# Reading nanobody substitutions at an isomerase interface

The target is 5-carboxymethyl-2-hydroxymuconate isomerase from Armatimonadota.

Target sequence: MPHIHLITSADLVENVDIPDILGKLVRELGAFESVRPRRIKAYHTLHNNWSMGEGAPPGFVHCQVLIKAGRTPELIESIREVLFATLVECFGKSYGEKEAAISLEVRELSENGYVSVLPIGLDGD

Starting nanobody, numbered sequentially rather than by an antibody scheme: QLQLVESGGGLVQAGGSMRLSCAASRNPSNMAVGWHRQAPGKQRELVAKIFITLISYADSVKGRFTISRDNTKNTVYLQMNSLKVEDTAVYYCAAKDLHKGKTYWGQGTQVTVSS

This is the structural model for those sequences.
């Protein structure tokens, strides 16, 4: 159900830590009471070709968080705040050295356009 | 069930400095901890906040105030420099558990800046 898509330019030193970074993002999202950890999927795309605007840092980090519709604006804001702070911490060297712009967005999945299933025996409450 | 106790307030002349402390009854490192202030007849406003490595300030205090924390003492500090009469307010410490959506407040400490 929730998806975490982490996107980075290839120049960032923290790219070697991506498996651990994805794990942290999963744990932080799963700590919300209304989120079931077994339904979280987190994955990464590395870009070897990218371009930044004039005056921007040379690289970027962007994270897309897709959650089921129907959560309150307050809960969405809390998810955004927790995951963004986690992201900045994980890329703290690149951010502190002005090597990366960091962004995150929380999007709601289409109510009528999204379906999912877990294997039999794992689709519990 | 988190208790927050502010200290360090009082009277100070304009241009002076003061440090506020917020002692937490348990480790608040997983919470967004901040300072708010309320001047007479005004709404309470966020002054400074720290969460993980992110720090933010109200525009009116940038460059003059610094928030910091000592996780070994469960304490968050607000260093206030170049104080102005307009900084006069009751200052409140707040900690928000973002996962649970729960905010804990201290009882406040008075800061009075005289001209």

Every structure and outcome here is computed, and none comes from a measurement.

## 1. I52R

True or false: I52R would cost the binder some of its binding to the target.

Prediction: False; it is expected to gain binding. Ile52, in the binder's CDR2 loop, rests against target Ala85 and Glu89. Arginine keeps both contacts, adding a salt bridge to target Glu28 and a hydrogen bond to Thr86. Its long, positively charged side chain probably helps by reaching polar partners that isoleucine cannot use. This variant becomes the running best.

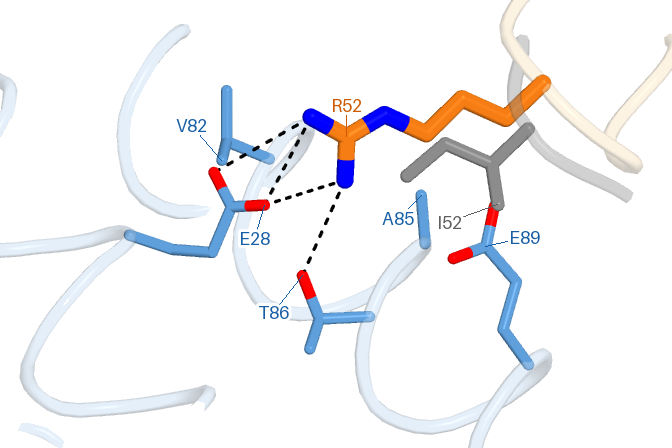
I52R, with the old side chain in gray, the new one in orange, and target Glu28, Val82, Ala85, Thr86 and Glu89 in blue. In every panel, a dashed line is a polar contact in that particular model; the discussion ignores those that don't recur across predictions.

## 2. G101N

After G101N, how well does this binder bind?

Prediction: Probably about as well as before. Gly101, in the binder's CDR3 loop, has no lasting contact with the target, and asparagine only grazes target Glu74, apparently too little to matter. Glycine stays.

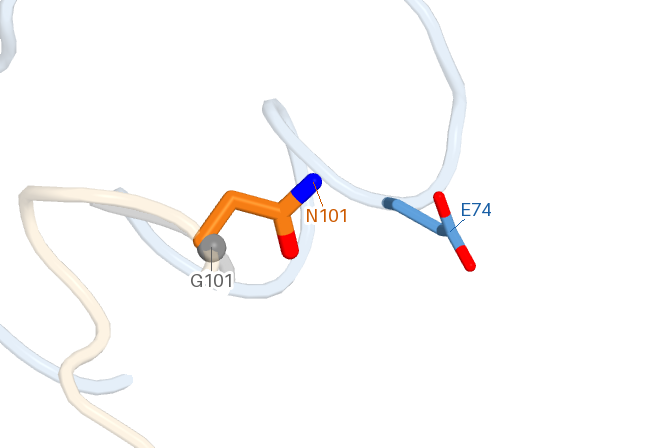
G101N beside target Glu74.

## 3. L98A

Should you expect L98A to leave binding intact, or change it?

Prediction: Expect a change for the worse. Leu98 in the binder's CDR3 lies against target Ser78, Glu81 and Val82, along one helix. Alanine merely brushes target Phe32, Ser78 and Val82, suggesting that a lone methyl group cannot cover this surface. The substitution is dropped.

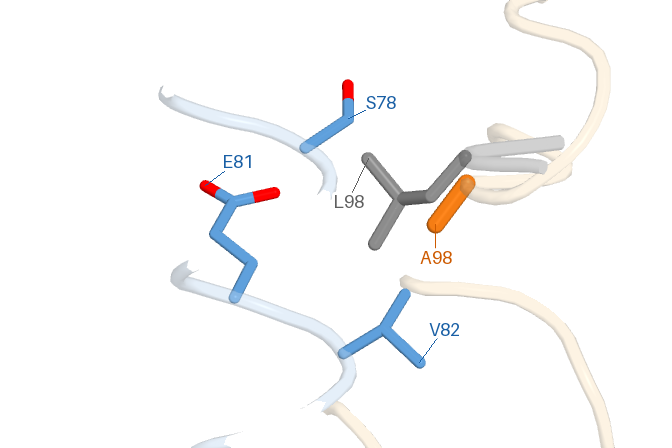
L98A with target Ser78, Glu81 and Val82.

## 4. L98Y+H99Y+K100R

Is binding lost with L98Y+H99Y+K100R?

Prediction: No, modelled binding improves. In the binder's CDR3, Tyr98 keeps leucine's contacts and also reaches target Phe32. Like histidine, Tyr99 hydrogen-bonds to target Glu28 and sits against Ala31, Phe32 and Val82, but it trades a bond to the Glu28 backbone for a backbone-to-backbone bond with Glu33. Binder Arg100 leans on that same Glu33 and forms a salt bridge, where lysine hardly made contact.

Broader aromatic coverage and charge pairing could both help, though this variant cannot separate them. All three substitutions enter the running best.

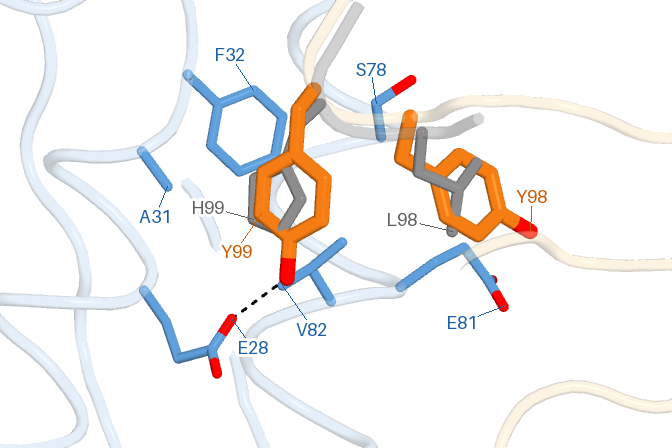
L98Y and H99Y among target Glu28, Ala31, Phe32, Ser78, Glu81 and Val82.

## 5. R52I

Would the R52I variant bind the target less well than the running best?

Prediction: Yes, it is computed to bind far less well. Restoring isoleucine removes the salt bridge to target Glu28, the hydrogen bond to Thr86 and the contact with Glu89, leaving it against Ala85 alone. Binder Lys96 also stops packing against target Glu74. The reversal supports the idea that arginine's charged tip matters here, and Arg52 stays.

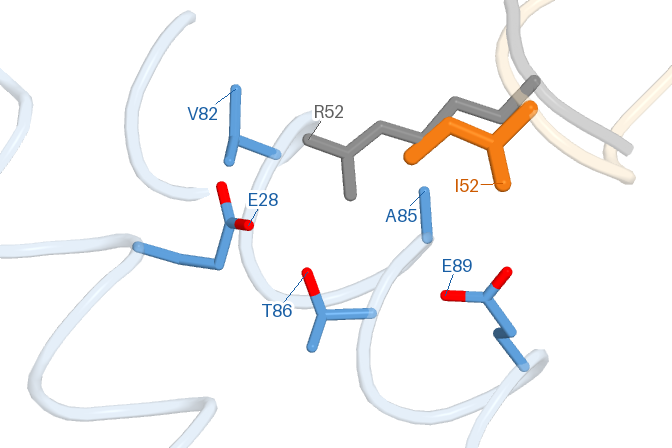
R52I with target Glu28, Ala85, Thr86 and Glu89.

## 6. T53V+Y99H+R100Q

Is T53V+Y99H+R100Q a neutral change as far as binding goes?

Prediction: Yes, roughly neutral in the model. In the binder's CDR2, Val53 settles against target Val88 and Glu89, which threonine only skimmed. Binder His99 keeps target Ala31 and Phe32 but lacks tyrosine's hydrogen bonds and Val82 contact, while Gln100 lets go of target Glu33.

Other contacts shift too: binder Lys96 leaves target Glu74, for example, and binder Phe51 gains target Glu81. Gains may offset losses, or the lost contacts may be worth little. The running best is unchanged.

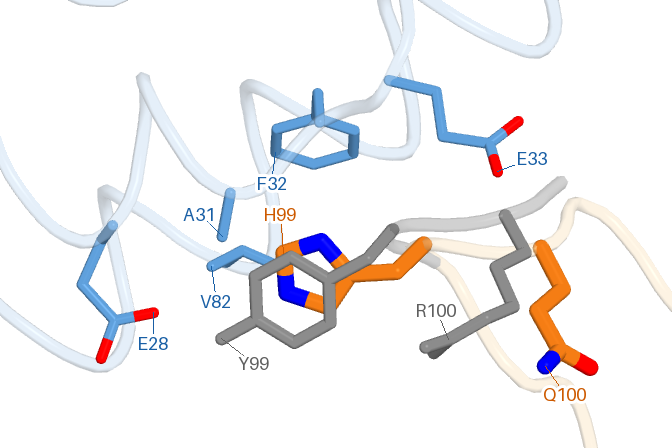
Y99H and R100Q near target Glu28, Ala31, Phe32, Glu33 and Val82.

## 7. T53S+Y98F+G101A

True or false: T53S+Y98F+G101A would cost the binder some of its binding.

Prediction: True, binding is predicted to fall. Binder Ser53, like threonine, scarcely meets target Val88 and Glu89. Phe98 holds the target's Ser78, Glu81 and Val82 but loses Phe32, and Ala101 gives up glycine's faint touch on target Glu74. The shorter reach of a ring without its hydroxyl is a plausible cause, but no single substitution can be blamed. None is kept.

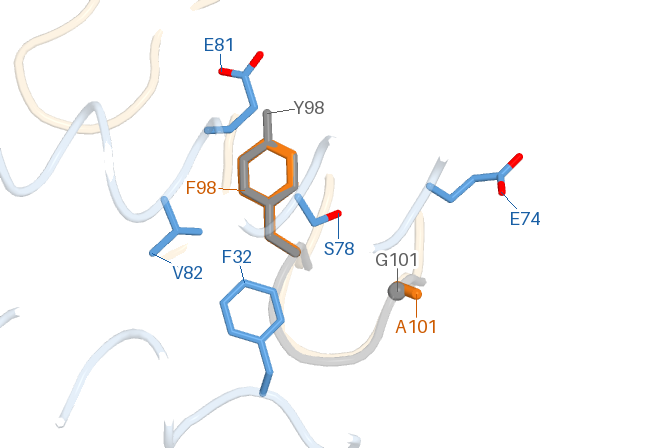
Y98F and G101A with target Phe32, Glu74, Ser78, Glu81 and Val82.

## 8. K96N

After K96N, how well does the nanobody bind?

Prediction: Probably about as well as before. Lys96 in the binder's CDR3 lies against target Glu74 and forms a salt bridge with it, whereas asparagine makes no stable contact. A salt bridge can be worth little when its charges are equally well served by water, which may apply here. The running best keeps Lys96.

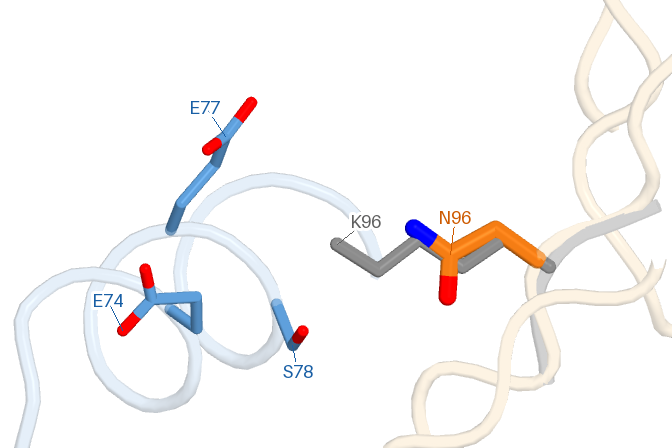
K96N near target Glu74, Glu77 and Ser78.

## 9. K49S

Should you expect K49S to leave binding intact, or change it?

Prediction: Expect it to change for the worse. Lys49 in the binder's CDR2 forms a salt bridge with target Glu81, while the short serine finds no partner. Packing between binder Lys96 and target Glu74 also disappears. The charge pair at position 49 seems to matter more than the one at 96, and Lys49 stays.

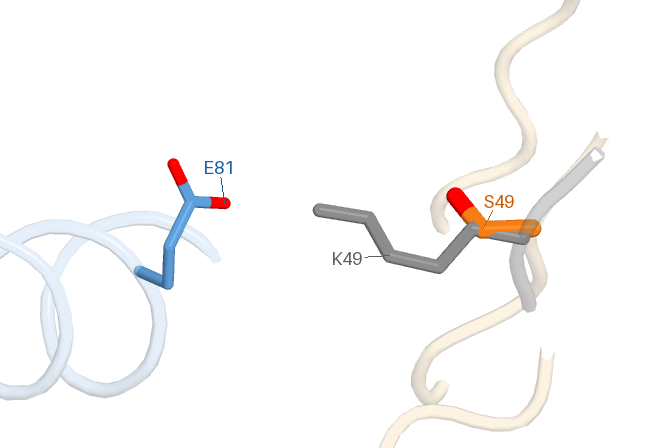
K49S opposite target Glu81.

## 10. R52N

Is binding lost with R52N?

Prediction: Yes, computed binding declines. Asparagine only brushes target Ala85, replacing none of arginine's links to Glu28, Thr86 and Glu89. Polarity alone appears insufficient at this position, where length and positive charge probably count. Arg52 is retained.

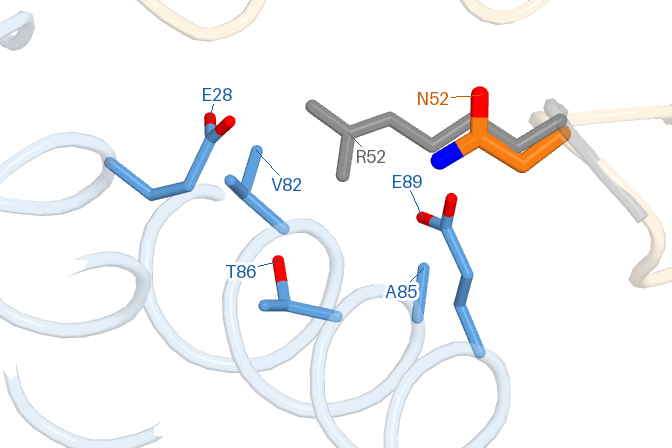
R52N with target Glu28, Ala85, Thr86 and Glu89.

## 11. K96G+Y98P+Y99I

Would the K96G+Y98P+Y99I variant bind less well than the running best?

Prediction: Yes, far less well in the model. Binder Gly96 loses target Glu74. Pro98 keeps target Val82 and gains a backbone hydrogen bond to Ser78, but abandons Phe32 and Glu81. Ile99 retains only target Ala31 and Phe32, and neighbouring Arg100 parts from target Glu33.

New packing by binder Phe51 and Arg52 does not compensate. Removing two large rings probably thins the interface, and glycine and proline may also alter the shape of CDR3. The variant is discarded.

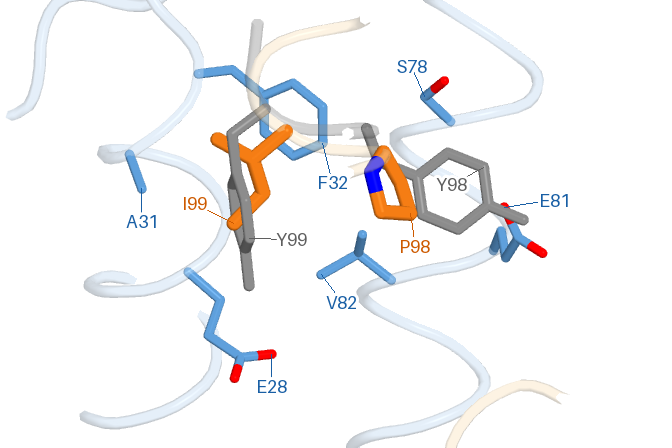
Y98P and Y99I among target Glu28, Ala31, Phe32, Ser78, Glu81 and Val82.

## 12. K49N+L54R+Y99N

Is K49N+L54R+Y99N neutral as far as binding goes?

Prediction: No, it is predicted to be detrimental. Binder Asn49 loses the salt bridge to target Glu81. Arg54, also in CDR2, forms its own bridge to that glutamate, but of leucine's contacts with target Phe84, Ala85 and Val88 it keeps only Phe84. Binder Asn99 holds target Ala31 and the backbone bond to Glu33 while losing Glu28, Phe32 and Val82.

Although binder Asn30 picks up target Glu28 and Val82, the new contacts apparently do not repay the combined losses. The running best stands.

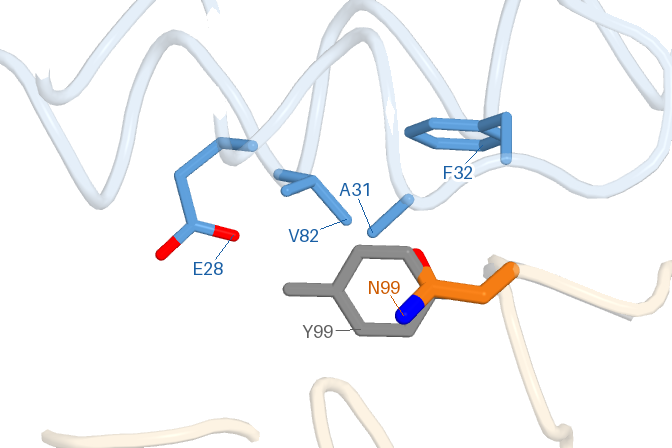
Y99N with target Glu28, Ala31, Phe32 and Val82.

## 13. R100K

True or false: R100K would cost the binder some of its binding.

Prediction: False; modelled binding is retained. Lysine still rests on target Glu33, though without arginine's salt bridge. That bridge therefore seems to add little, which points to the pair of tyrosines as the likelier source of the gain in variant 4. The running best keeps Arg100.

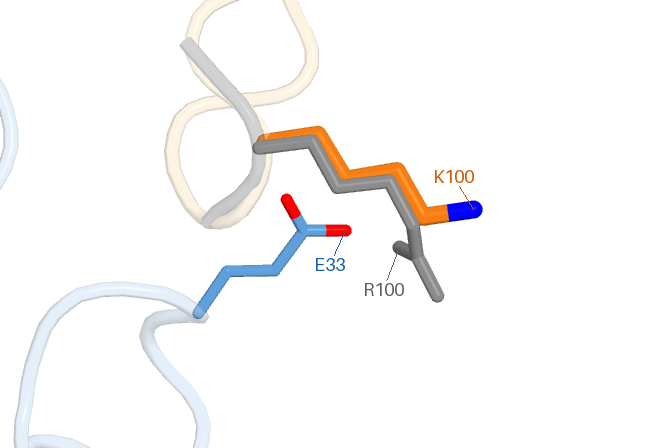
R100K beside target Glu33.

## 14. K49Y+T53R+Y99H

After K49Y+T53R+Y99H, how well does this binder bind?

Prediction: Probably less well than before. Binder Tyr49 offers target Glu81 a hydrogen bond in place of a salt bridge, and Arg53 lies against target Glu89, which threonine only grazed. His99 keeps tyrosine's packing and its bond to target Glu28, but bonds to the backbone of Glu28 instead of Glu33.

Binder Arg52 gains target Ala85, while binder Lys96, Tyr98 and Arg100 each lose some packing. The missing charge at position 49 would fit the K49S result, but is not isolated here. Nothing is carried forward.

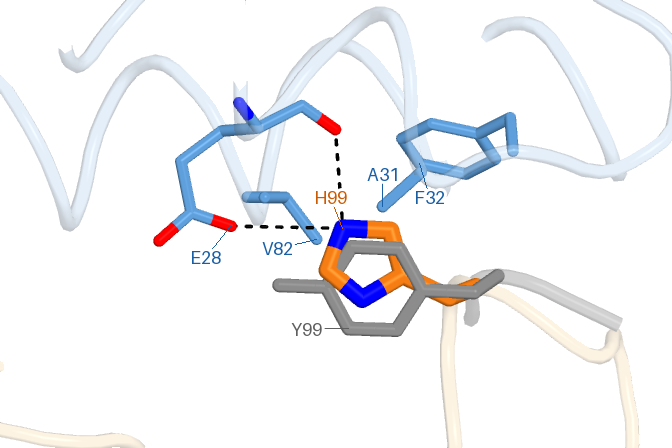
Y99H with target Glu28, Ala31, Phe32 and Val82.

## 15. R52F+L54Y+R100K

Should you expect R52F+L54Y+R100K to leave binding intact, or change it?

Prediction: Expect a large change for the worse. Binder Phe52 cannot make arginine's polar bonds and only skims target Ala85 and Glu89. Tyr54 keeps target Phe84 but loses Ala85 and Val88, and Lys100 comes away from target Glu33. Binder Lys96 and Tyr98 also lose target Glu74 and Phe32, respectively.

The earlier single substitutions make the loss of Arg52 a likely contributor, while the share due to L54Y is unknown. The variant is set aside.

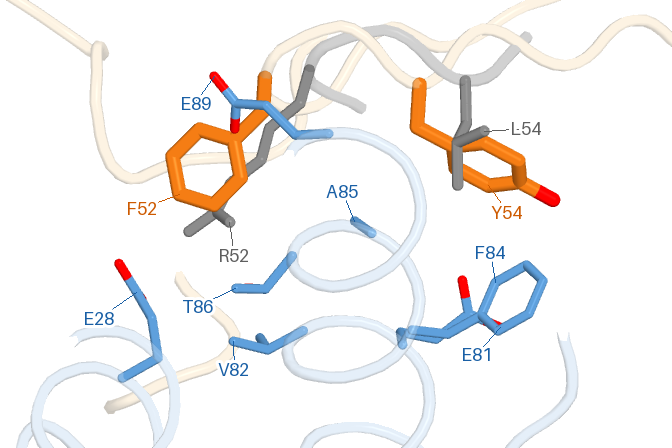
R52F and L54Y with target Glu28, Phe84, Ala85, Thr86 and Glu89.

## 16. L54I

Is binding lost with L54I?

Prediction: No, it is expected to be preserved. Isoleucine stays against target Ala85 and Val88 but no longer meets Phe84, and binder Arg100 loses its hold on target Glu33. A similarly sized hydrophobic side chain seems to serve this nonpolar patch about equally well. Leu54 remains.

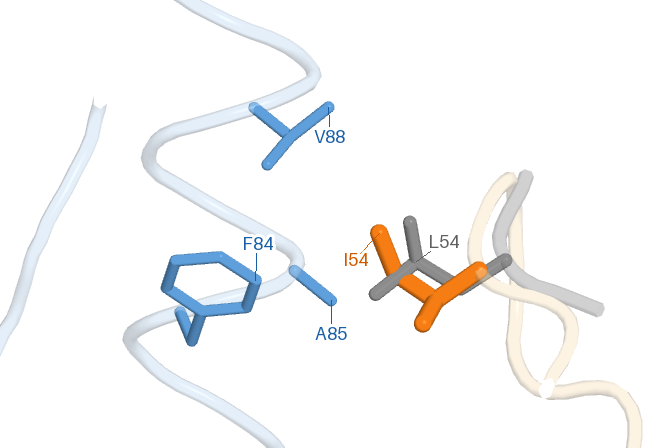
L54I against target Phe84, Ala85 and Val88.

## 17. Y98K

Would the Y98K variant bind less well than the running best?

Prediction: Yes, it is computed to bind far less well. Lysine still lies along target Ser78, Glu81 and Val82 and even adds a salt bridge to Glu81, but it loses Phe32. Elsewhere, binder Leu54 loses target Val88 and Arg100 loses target Glu33, while Arg52 gains target Ala85.

A flexible, charged chain probably suits this partly hydrophobic site poorly, and target Glu81 already has a partner in binder Lys49. Tyr98 stays.

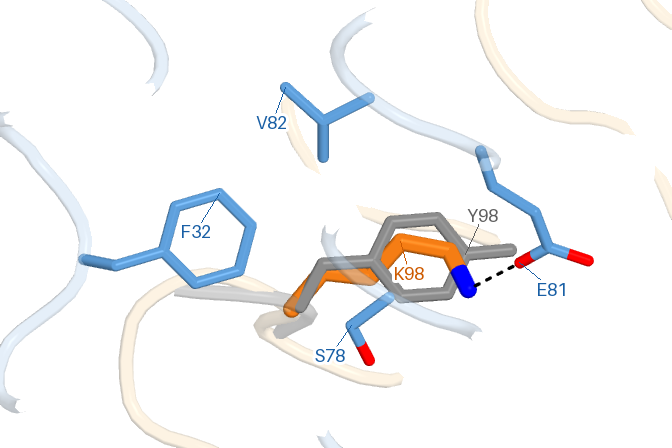
Y98K with target Phe32, Ser78, Glu81 and Val82.

## 18. G101L

Is G101L a neutral change as far as binding goes?

Prediction: No, it is predicted to be beneficial. Glycine hardly reaches target Glu74, whereas leucine nestles against both Glu74 and Leu75. Since asparagine made little difference here in an earlier design, the gain plausibly comes from added hydrophobic contact. This variant becomes the running best.

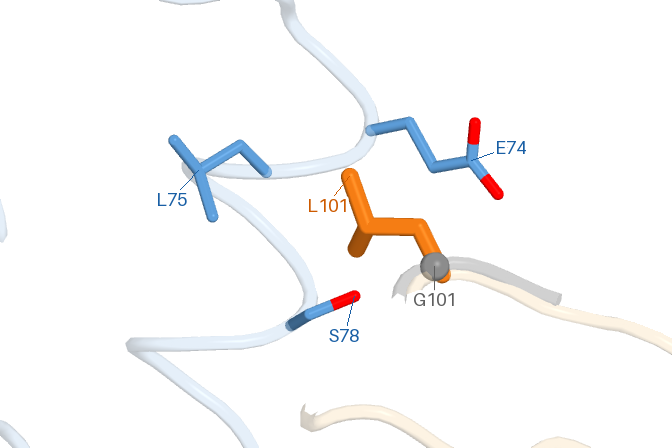
G101L with target Glu74, Leu75 and Ser78.

## What this target wants from a binder

The overall best design carries I52R+L98Y+H99Y+K100R+G101L and is predicted to bind far better than the start, with a confidently modelled interface.

Final sequence: QLQLVESGGGLVQAGGSMRLSCAASRNPSNMAVGWHRQAPGKQRELVAKIFRTLISYADSVKGRFTISRDNTKNTVYLQMNSLKVEDTAVYYCAAKDYYRLKTYWGQGTQVTVSS

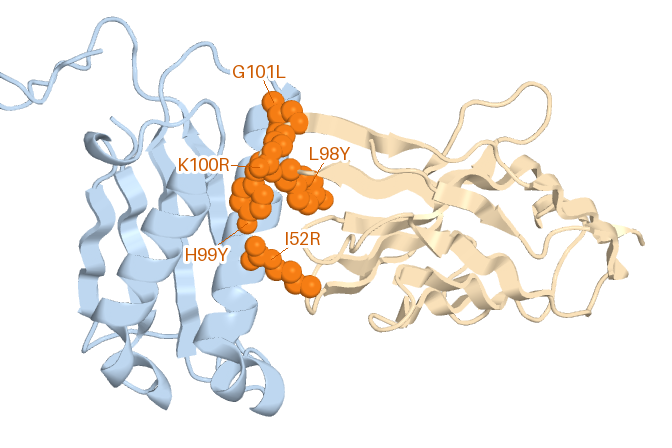
The whole final complex, with the target in pale blue, the binder in pale orange and the side chains that differ from the start as orange spheres.

The target offers a mostly helical surface that mixes hydrophobic patches with glutamates. In the binder's CDR2, the predictions favor long, positive side chains at two positions: Lys49 for target Glu81, and Arg52 for target Glu28 and Thr86. Beside them, binder Phe51, which is never varied, covers target Val82 and Ala85, while leucine or isoleucine at 54 covers target Ala85 and Val88.

In CDR3, they favor bulky side chains with ample nonpolar surface: Tyr98 spanning target Phe32 and the helix around Val82, and Leu101 against target Glu74 and Leu75. Binder Tyr99 meets target Glu28, Ala31 and Phe32, although its own contribution is never isolated and histidine is tolerated in one combination. The salt bridges from binder positions 96 and 100 each appear dispensable.

The predictions argue against replacing Lys49 or Arg52 with uncharged residues, and against shrinking position 98 to alanine or putting lysine there, even with a target glutamate in reach.